What Changes at a Nanobody Interface Do: Worked Trials Against a YjbH Domain

Target, the YjbH domain-containing protein from Vibrio parahaemolyticus, numbered sequentially from the first residue shown: QPEQLSDVDWERVTEELDKIAGYQNTQLYVDENTVSIVGEQKKYRDRNEAHEKAAAILYNEMPNNIDTFTINERSRGLIGDQTVISKEKYRDFAEVNYINPNIEDATSTS

Starting design, a nanobody, numbered the same way: EVQLVESGGGLVQPGGSLRLSCAASGRTSSIKNWAWFRQAPGQEREFVAGIILVGDKELYADSVRGRFTNSRDNSKNTLYLQMNSLRAEDTAVYYCAADTRVLLGNELEVSDMKYWGQGTLVTVSS

Co-folded model of the target and the binder:
């Protein structure tokens, strides 16, 4: 994990979001303690699966002061759905994921 | 809130020059990314040139590189676009846009900009 935002390998993160989580043409933004991705989902119809993979990537690649991830889906050039993931709740979910593998417990969608 | 007002558009002959201005007001210290986009009739809005303030990165679309130059006057909270060697295909409404988030990357997208001006028309014609 990087110690600060300037140490983030954003090229690797965007490649992982593409190849693993299925988000193409992704931009990464930070506002205070929130990192937001904006991208087009091209791989998973079940967005819980995509959200889980994206959360795992961001959890591992962002510095510790980031406490919130947002996933903003772009479709036909417009941003539609936003999903907000608490890093703390995601971590708690991931540590016991063999019992309940549903990312929805850590997310909210608007 | 940030408000953006463009000016400086007009009619110019091919090969000519024009300088656009974008005056920002309001919470201007919150701006992290500041850019020009343009939209020709019947086309989608496209990136032209921009500045990512964190890291002081200047970005240009391939179609304008070498001909257009961004610059800022911080005392006036104004972004400028110097357009040289203008061509007919540069005809468009030019929009100033800004965003307040730190970009981890080097591309500015239309959908990602939070604040927009009303636009200023540039016509390049003989």
């Amino acid at each position: 994990q990087p110690e600060q935002l300037s140490d983030v390998d954003w090229e690797r993160v965007t490649e992982e979001l593409d190849k693993i989580a299925g988000y193409q043409n992704t931009q990464l933004y930070v506002d205070e303690n929130t990192v937001s991705i904006v991208g087009e989902q091209k791989k998973y119809r079940d967005r819980n699966e995509a959200h889980e993979k994206a959360a795992a990537i961001l959890y591992n690649e962002m510095p510790n002061n980031i406490d919130t991830f947002t996933i903003n889906e772009r479709s036909r050039g417009l941003i539609g759905d936003q999903t907000v993931i608490s890093k703390e709740k995601y971590r708690d979910f991931a540590e016991v994921n063999y019992i309940n593998p549903n990312i929805e417990d850590a997310t909210s969608t608007s | 809130e940030v408000q953006l007002v463009e000016s400086g558009g007009g009619l110019v002959q091919p090969g000519g020059s024009l300088r656009l201005s974008c005056a920002a007001s309001g919470r201007t210290s919150s701006i992290k990314n500041w850019a020009w986009f343009r939209q020709a009739p019947g086309q989608e809005r496209e990136f032209v040139a921009g500045i990512i303030l964190v890291g002081d990165k200047e970005l240009y679309a391939d179609s304008v590189r070498g001909r257009f130059t961004n610059s800022r006057d911080n005392s006036k909270n104004t972004l400028y676009l110097q357009m040289n060697s203008l061509r007919a295909e540069d005809t468009a409404v030019y929009y100033c846009a800004a965003d307040t988030r730190v970009l981890l990357g080097n591309e500015l997208e239309v959908s990602d900009m939070k604040y927009w001006g009303q636009g200023t028309l540039v016509t390049v014609s003989s």

Every structure and every effect described below is computed by a structure prediction model, and none has been confirmed by experiment.

Trial 1

Problem: G105 lies in CDR3, the nanobody's longest binding loop. The substitution G105A adds a single methyl group. What does it do to predicted binding?

Solution: G105A brings a large predicted loss, so the starting design remains the current lead. In that design G105 only grazes the target's W10, a helix residue. With A105 the model no longer places the nanobody on the target with confidence, so no new contacts can be read. Glycine is the smallest and most flexible residue, and the loop may depend on that here.

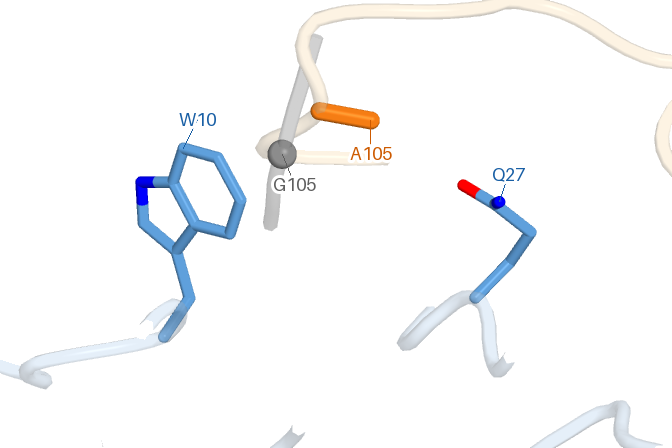
Close-up of G105A laid onto the earlier design's pose, with the old side chain gray, the new one orange and target residues W10 and Q27 blue. Here and below, any dashes link polar atoms that lie close in one sampled model; a bond that most other predictions lack is treated as absent in the text.

Trial 2

Problem: D112 sits near the end of CDR3. The substitution D112E keeps the negative charge but lengthens the side chain by one carbon. Is the longer acid equivalent?

Solution: D112E is predicted to weaken binding, and it is not carried forward. D112 hydrogen-bonds to and packs against the target's Y29 and forms a salt bridge with its R74. E112 keeps all of these. What disappears is a neighboring contact, the hydrogen bond from the binder's S111 to R74. The extra length may disturb how the two residues share that arginine.

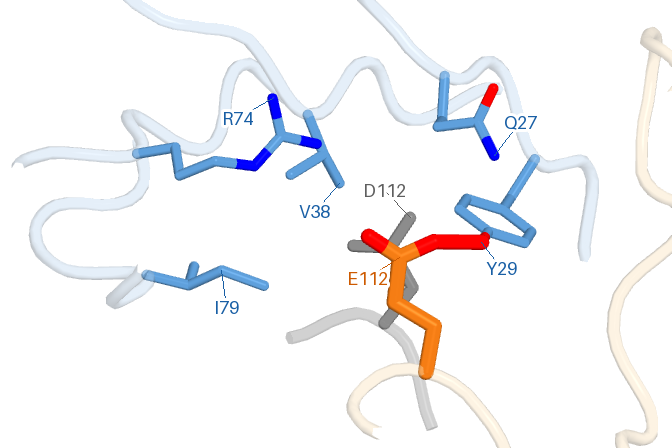
Close-up of D112E with target residues Q27, Y29, V38, R74 and I79.

Trial 3

Problem: Back at position 105 in CDR3, the substitution G105V introduces a branched, greasy side chain. How does the current lead respond?

Solution: Predicted affinity decreases sharply, and G105 stays. The glycine's light touch on W10 gives way to a model with no trustworthy placement of the binder. As with alanine, any side chain at this point may be more than the loop can accommodate, although the contacts alone cannot prove it.

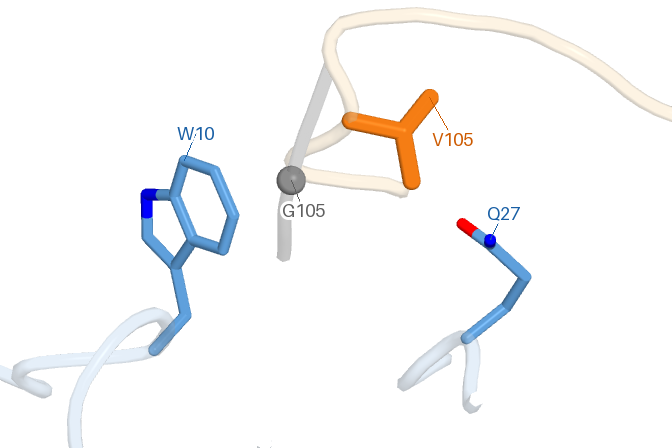
Close-up of G105V laid onto the earlier design's pose, with target residues W10 and Q27.

Trial 4

Problem: N33 belongs to CDR1, a different loop from the one tested so far. The substitution N33R replaces a small polar side chain with a long, positively charged one. What follows?

Solution: N33R is predicted to be strongly deleterious, and the current lead is unchanged. N33 makes only slight contact with the target's Y29, a strand residue. Once arginine is in place, the predicted complex loses its confident arrangement. A likely reason is that a bulky charge is poorly suited to a spot beside an aromatic ring.

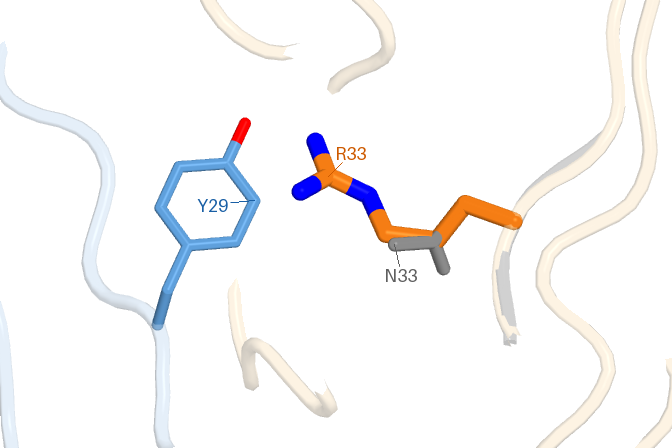
Close-up of N33R laid onto the earlier design's pose, with target residue Y29.

Trial 5

Problem: V102 is in the first part of CDR3. The substitution V102L keeps the side chain greasy but makes it longer and moves its branch point away from the backbone. Does that matter?

Solution: It does, with a large predicted loss, and V102 is retained. V102 pairs with the target's strand residue V30, backbone to backbone, and its side chain packs against the same residue. For L102 the model offers no reliable pose. Since both side chains are hydrophobic, shape is the more probable issue.

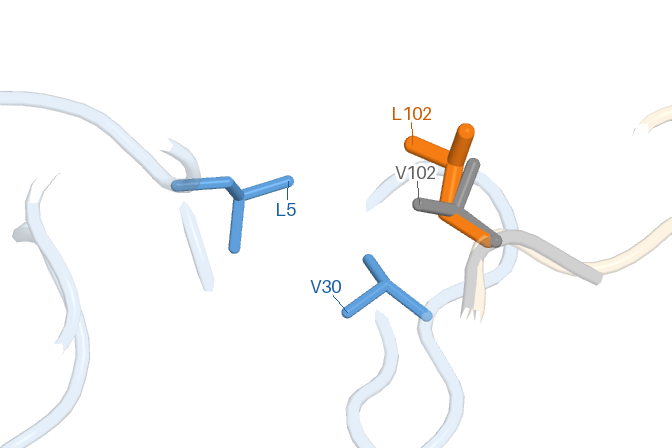
Close-up of V102L with target residues L5 and V30.

Trial 6

Problem: The substitution N33K returns to CDR1 with the other common long, positively charged residue. What is its effect?

Solution: N33K is expected to reduce affinity severely, so asparagine remains. Its faint contact with Y29 is replaced by a prediction too uncertain to interpret. Lysine thus behaves as arginine did, which is consistent with a positive charge being unwelcome next to this tyrosine.

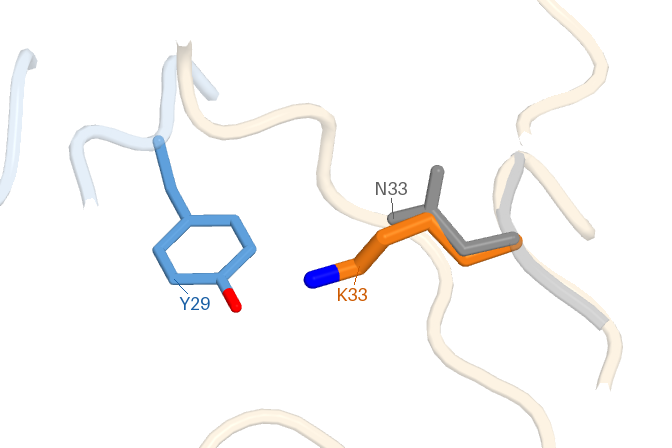
Close-up of N33K laid onto the earlier design's pose, with target residue Y29.

Trial 7

Problem: L104 is in the middle of CDR3. The substitution L104V trims the side chain by one carbon while keeping it hydrophobic. Can the interface absorb the change?

Solution: Not according to the model, which predicts a steep loss; L104 is kept. This leucine packs against the target's V8 and V30, and its backbone hydrogen-bonds with the backbone of L28. With V104 the complex is no longer confidently predicted. Valine is shorter and branches right beside the backbone, so it may fill the greasy site less well.

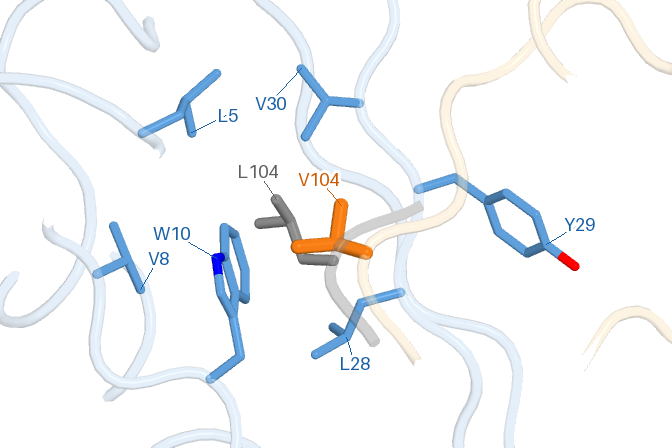
Close-up of L104V with target residues L5, V8, W10, L28, Y29 and V30.

Trial 8

Problem: E107 lies in the second half of CDR3. The substitution E107P swaps a flexible, charged residue for a rigid one. How does the current lead fare?

Solution: E107P is predicted to weaken binding greatly, and it is dropped. E107 has only marginal contact with the target's Q27, so the lost side chain explains little. The model finds no dependable pose for P107. Proline restricts the backbone, and that may keep CDR3 from adopting the shape it needs.

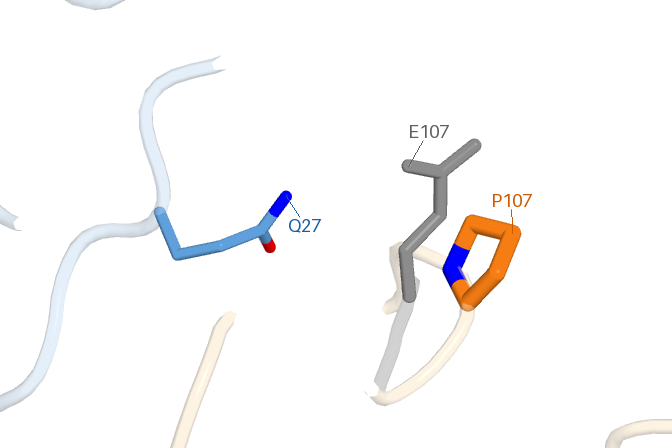
Close-up of E107P laid onto the earlier design's pose, with target residue Q27.

Trial 9

Problem: R101 stands near the start of CDR3. The substitution R101S removes a long, charged side chain and leaves a short polar one. What happens?

Solution: A large predicted loss results, and R101 stays in the current lead. The arginine packs against the target's Y29; with S101, the docked arrangement is no longer predicted with confidence. Serine is probably too short to cover the tyrosine as arginine does. Whether length or charge matters more cannot be separated here.

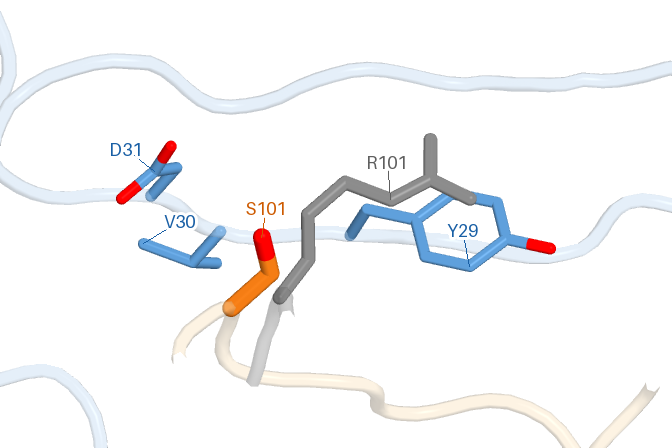
Close-up of R101S with target residues Y29, V30 and D31.

Trial 10

Problem: L103 is another CDR3 leucine. The substitution L103V makes the side chain smaller but no less greasy in character. Is valine an adequate stand-in?

Solution: No: predicted affinity decreases by a wide margin, and the leucine is kept. L103 also packs on Y29, and the V103 model gives no clear binding pose. The smaller side chain may offer too little surface to the tyrosine.

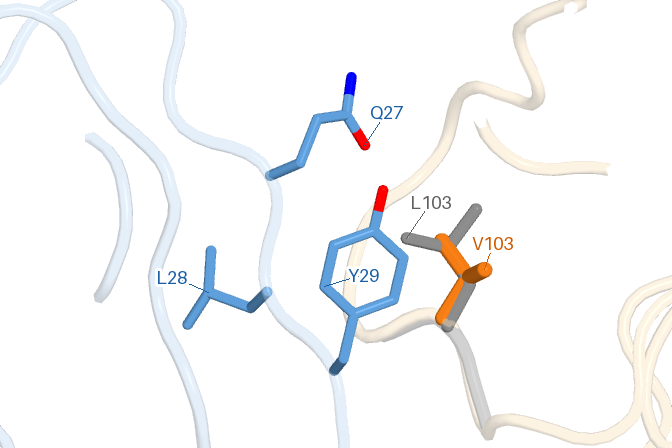
Close-up of L103V with target residues Q27, L28 and Y29.

Trial 11

Problem: At position 33 in CDR1, the substitution N33I brings in a hydrophobic, uncharged side chain. What does the model predict?

Solution: N33I is predicted to strengthen binding and becomes part of the current lead. Where N33 merely brushed Y29, I33 packs against it. L104 in CDR3 also gains packing on W10. A greasy side chain suits the face of an aromatic residue, which plausibly accounts for the difference from arginine and lysine.

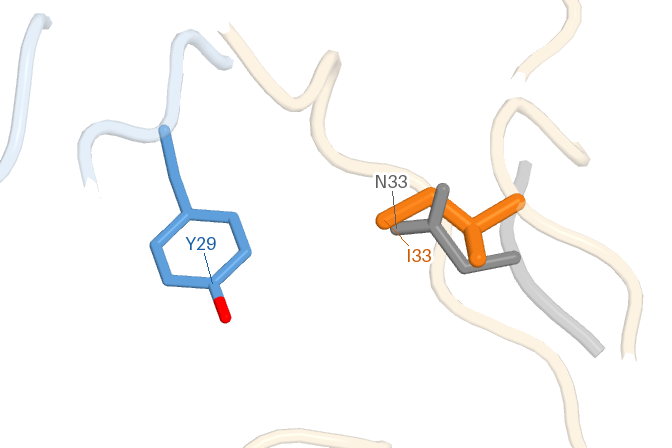
Close-up of N33I with target residue Y29.

Trial 12

Problem: E109 sits in the later part of CDR3. Starting from the lead that carries I33, the substitution E109L exchanges a negative charge for a greasy side chain. Does this help or hurt?

Solution: There is a predicted gain, and E109L is carried forward alongside N33I. Both E109 and L109 pack on the target's Q27, so the local contact is the same in kind. Elsewhere, L104 picks up packing on the target's L5. Removing a charge from a contact that makes no salt bridge may be part of the benefit, but the contacts do not settle it.

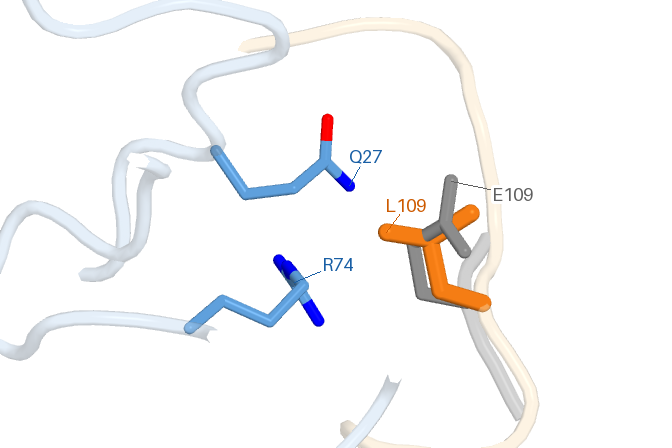
Close-up of E109L with target residues Q27 and R74.

Trial 13

Problem: L104 is tested again, now in the lead with I33 and L109. The substitution L104I keeps the same number of carbons but places the branch next to the backbone. Is size enough?

Solution: Apparently not, since L104I is predicted to be highly deleterious, and leucine stays. L104 packs on L5, V8, W10, L28 and V30. I104 retains W10, L28 and V30 and the backbone hydrogen bond with L28, but gives up L5 and V8. The binder's N106 also loses its packing on W10. With size equal, side-chain shape is the likely cause.

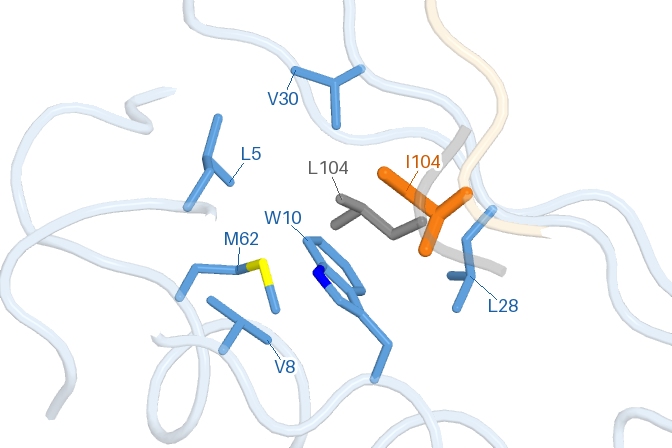
Close-up of L104I with target residues L5, V8, W10, L28, V30 and M62.

Trial 14

Problem: The substitution G105Y puts a large aromatic side chain at the CDR3 glycine. Could it make use of the nearby target surface?

Solution: The model suggests it cannot: a severe predicted loss follows, and G105 is retained. Its slight contact with W10 is not exchanged for a better one, because no confident pose emerges with Y105. Small, branched and aromatic replacements have now all failed in prediction, which points toward a need for glycine itself.

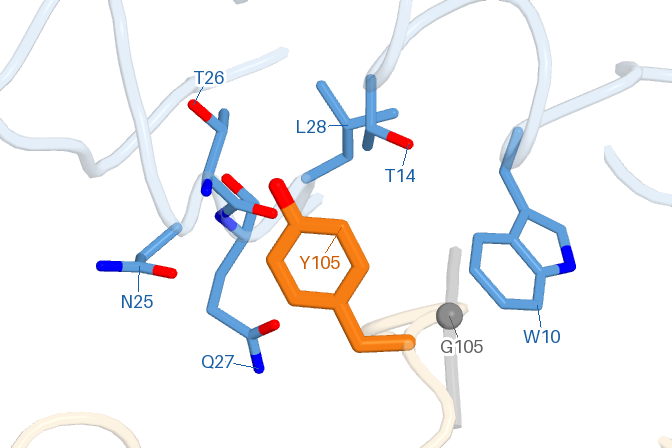
Close-up of G105Y laid onto the earlier design's pose, with target residues W10, T14, N25, T26, Q27 and L28.

Trial 15

Problem: The substitution L109S takes the leucine now at position 109 in CDR3 and replaces it with a small polar residue. What is the consequence?

Solution: L109S is expected to reduce affinity substantially, so L109 remains. The leucine packs on Q27, and the serine model has no settled interface to compare. Serine is both smaller and more polar, and may cover Q27 too thinly.

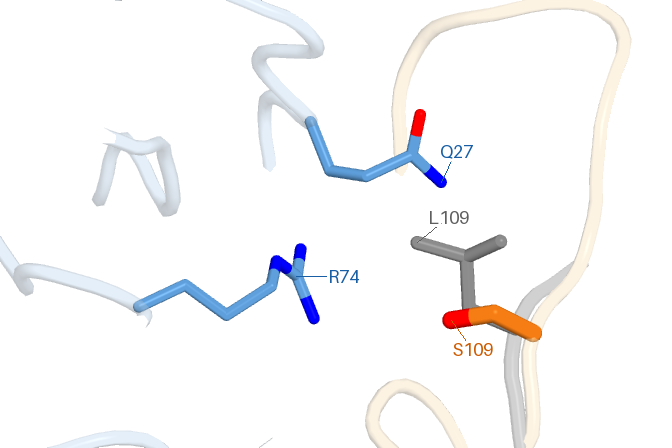
Close-up of L109S laid onto the earlier design's pose, with target residues Q27 and R74.

Trial 16

Problem: The substitution L104T gives the central CDR3 position a shorter side chain bearing a hydroxyl group. How is it tolerated?

Solution: Poorly, with another large predicted loss, and L104 is unchanged. Its packing on L5, V8, W10, L28 and V30 is replaced by an unreliable prediction. Threonine is smaller and more polar, a likely mismatch for such greasy surroundings.

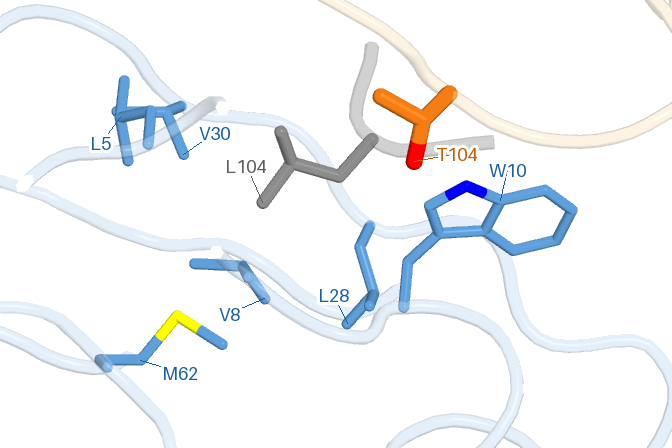
Close-up of L104T laid onto the earlier design's pose, with target residues L5, V8, W10, L28, V30 and M62.

Trial 17

Problem: In CDR3, the substitution V102I adds one carbon while keeping the branch beside the backbone. What does it do to the current lead?

Solution: Predicted affinity increases, and V102I joins N33I and E109L. I102 keeps both the backbone pairing with V30 and the packing on it. L104 loses its packing on L5, so that contact seems dispensable. Isoleucine offers more greasy surface than valine in a similar shape, which may explain the gain.

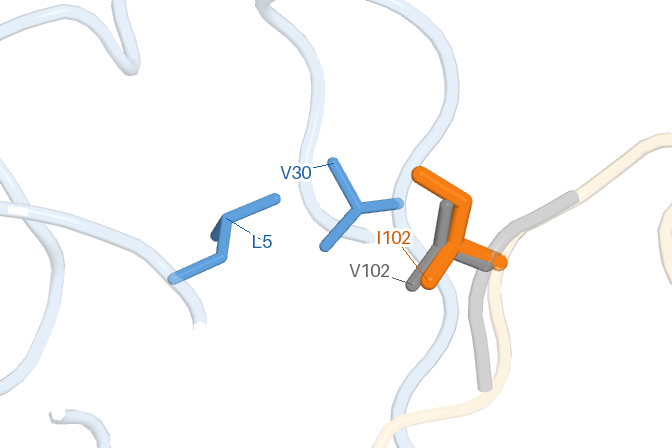
Close-up of V102I with target residues L5 and V30.

The best design overall carries N33I, E109L and V102I, and its predicted binding is far stronger than that of the starting design: EVQLVESGGGLVQPGGSLRLSCAASGRTSSIKIWAWFRQAPGQEREFVAGIILVGDKELYADSVRGRFTNSRDNSKNTLYLQMNSLRAEDTAVYYCAADTRILLGNELLVSDMKYWGQGTLVTVSS

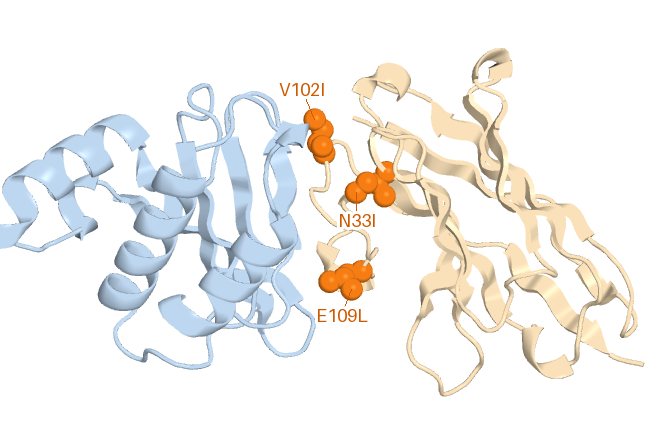
The whole final complex, with the target pale blue, the binder pale orange and the side chains that differ from the start shown as orange spheres.

What does this target want from a binder? The predictions favor a CDR3 that pairs with the target's strand around L28 and V30 and covers its greasy neighbors. Position 104 calls for leucine, since valine, isoleucine and threonine all fail there. Position 102 favors a side chain branched beside the backbone, isoleucine over valine, and not leucine. Around Y29, the predictions favor a hydrophobic residue at 33 rather than a positive charge, together with R101 and L103, each tested against only one smaller replacement. Position 109 favors leucine over glutamate or serine against Q27. D112 is preferred to glutamate for its contacts with Y29 and R74. Finally, the predictions favor leaving G105 alone and keeping proline out of position 107, where the loop's shape may matter more than its direct contacts.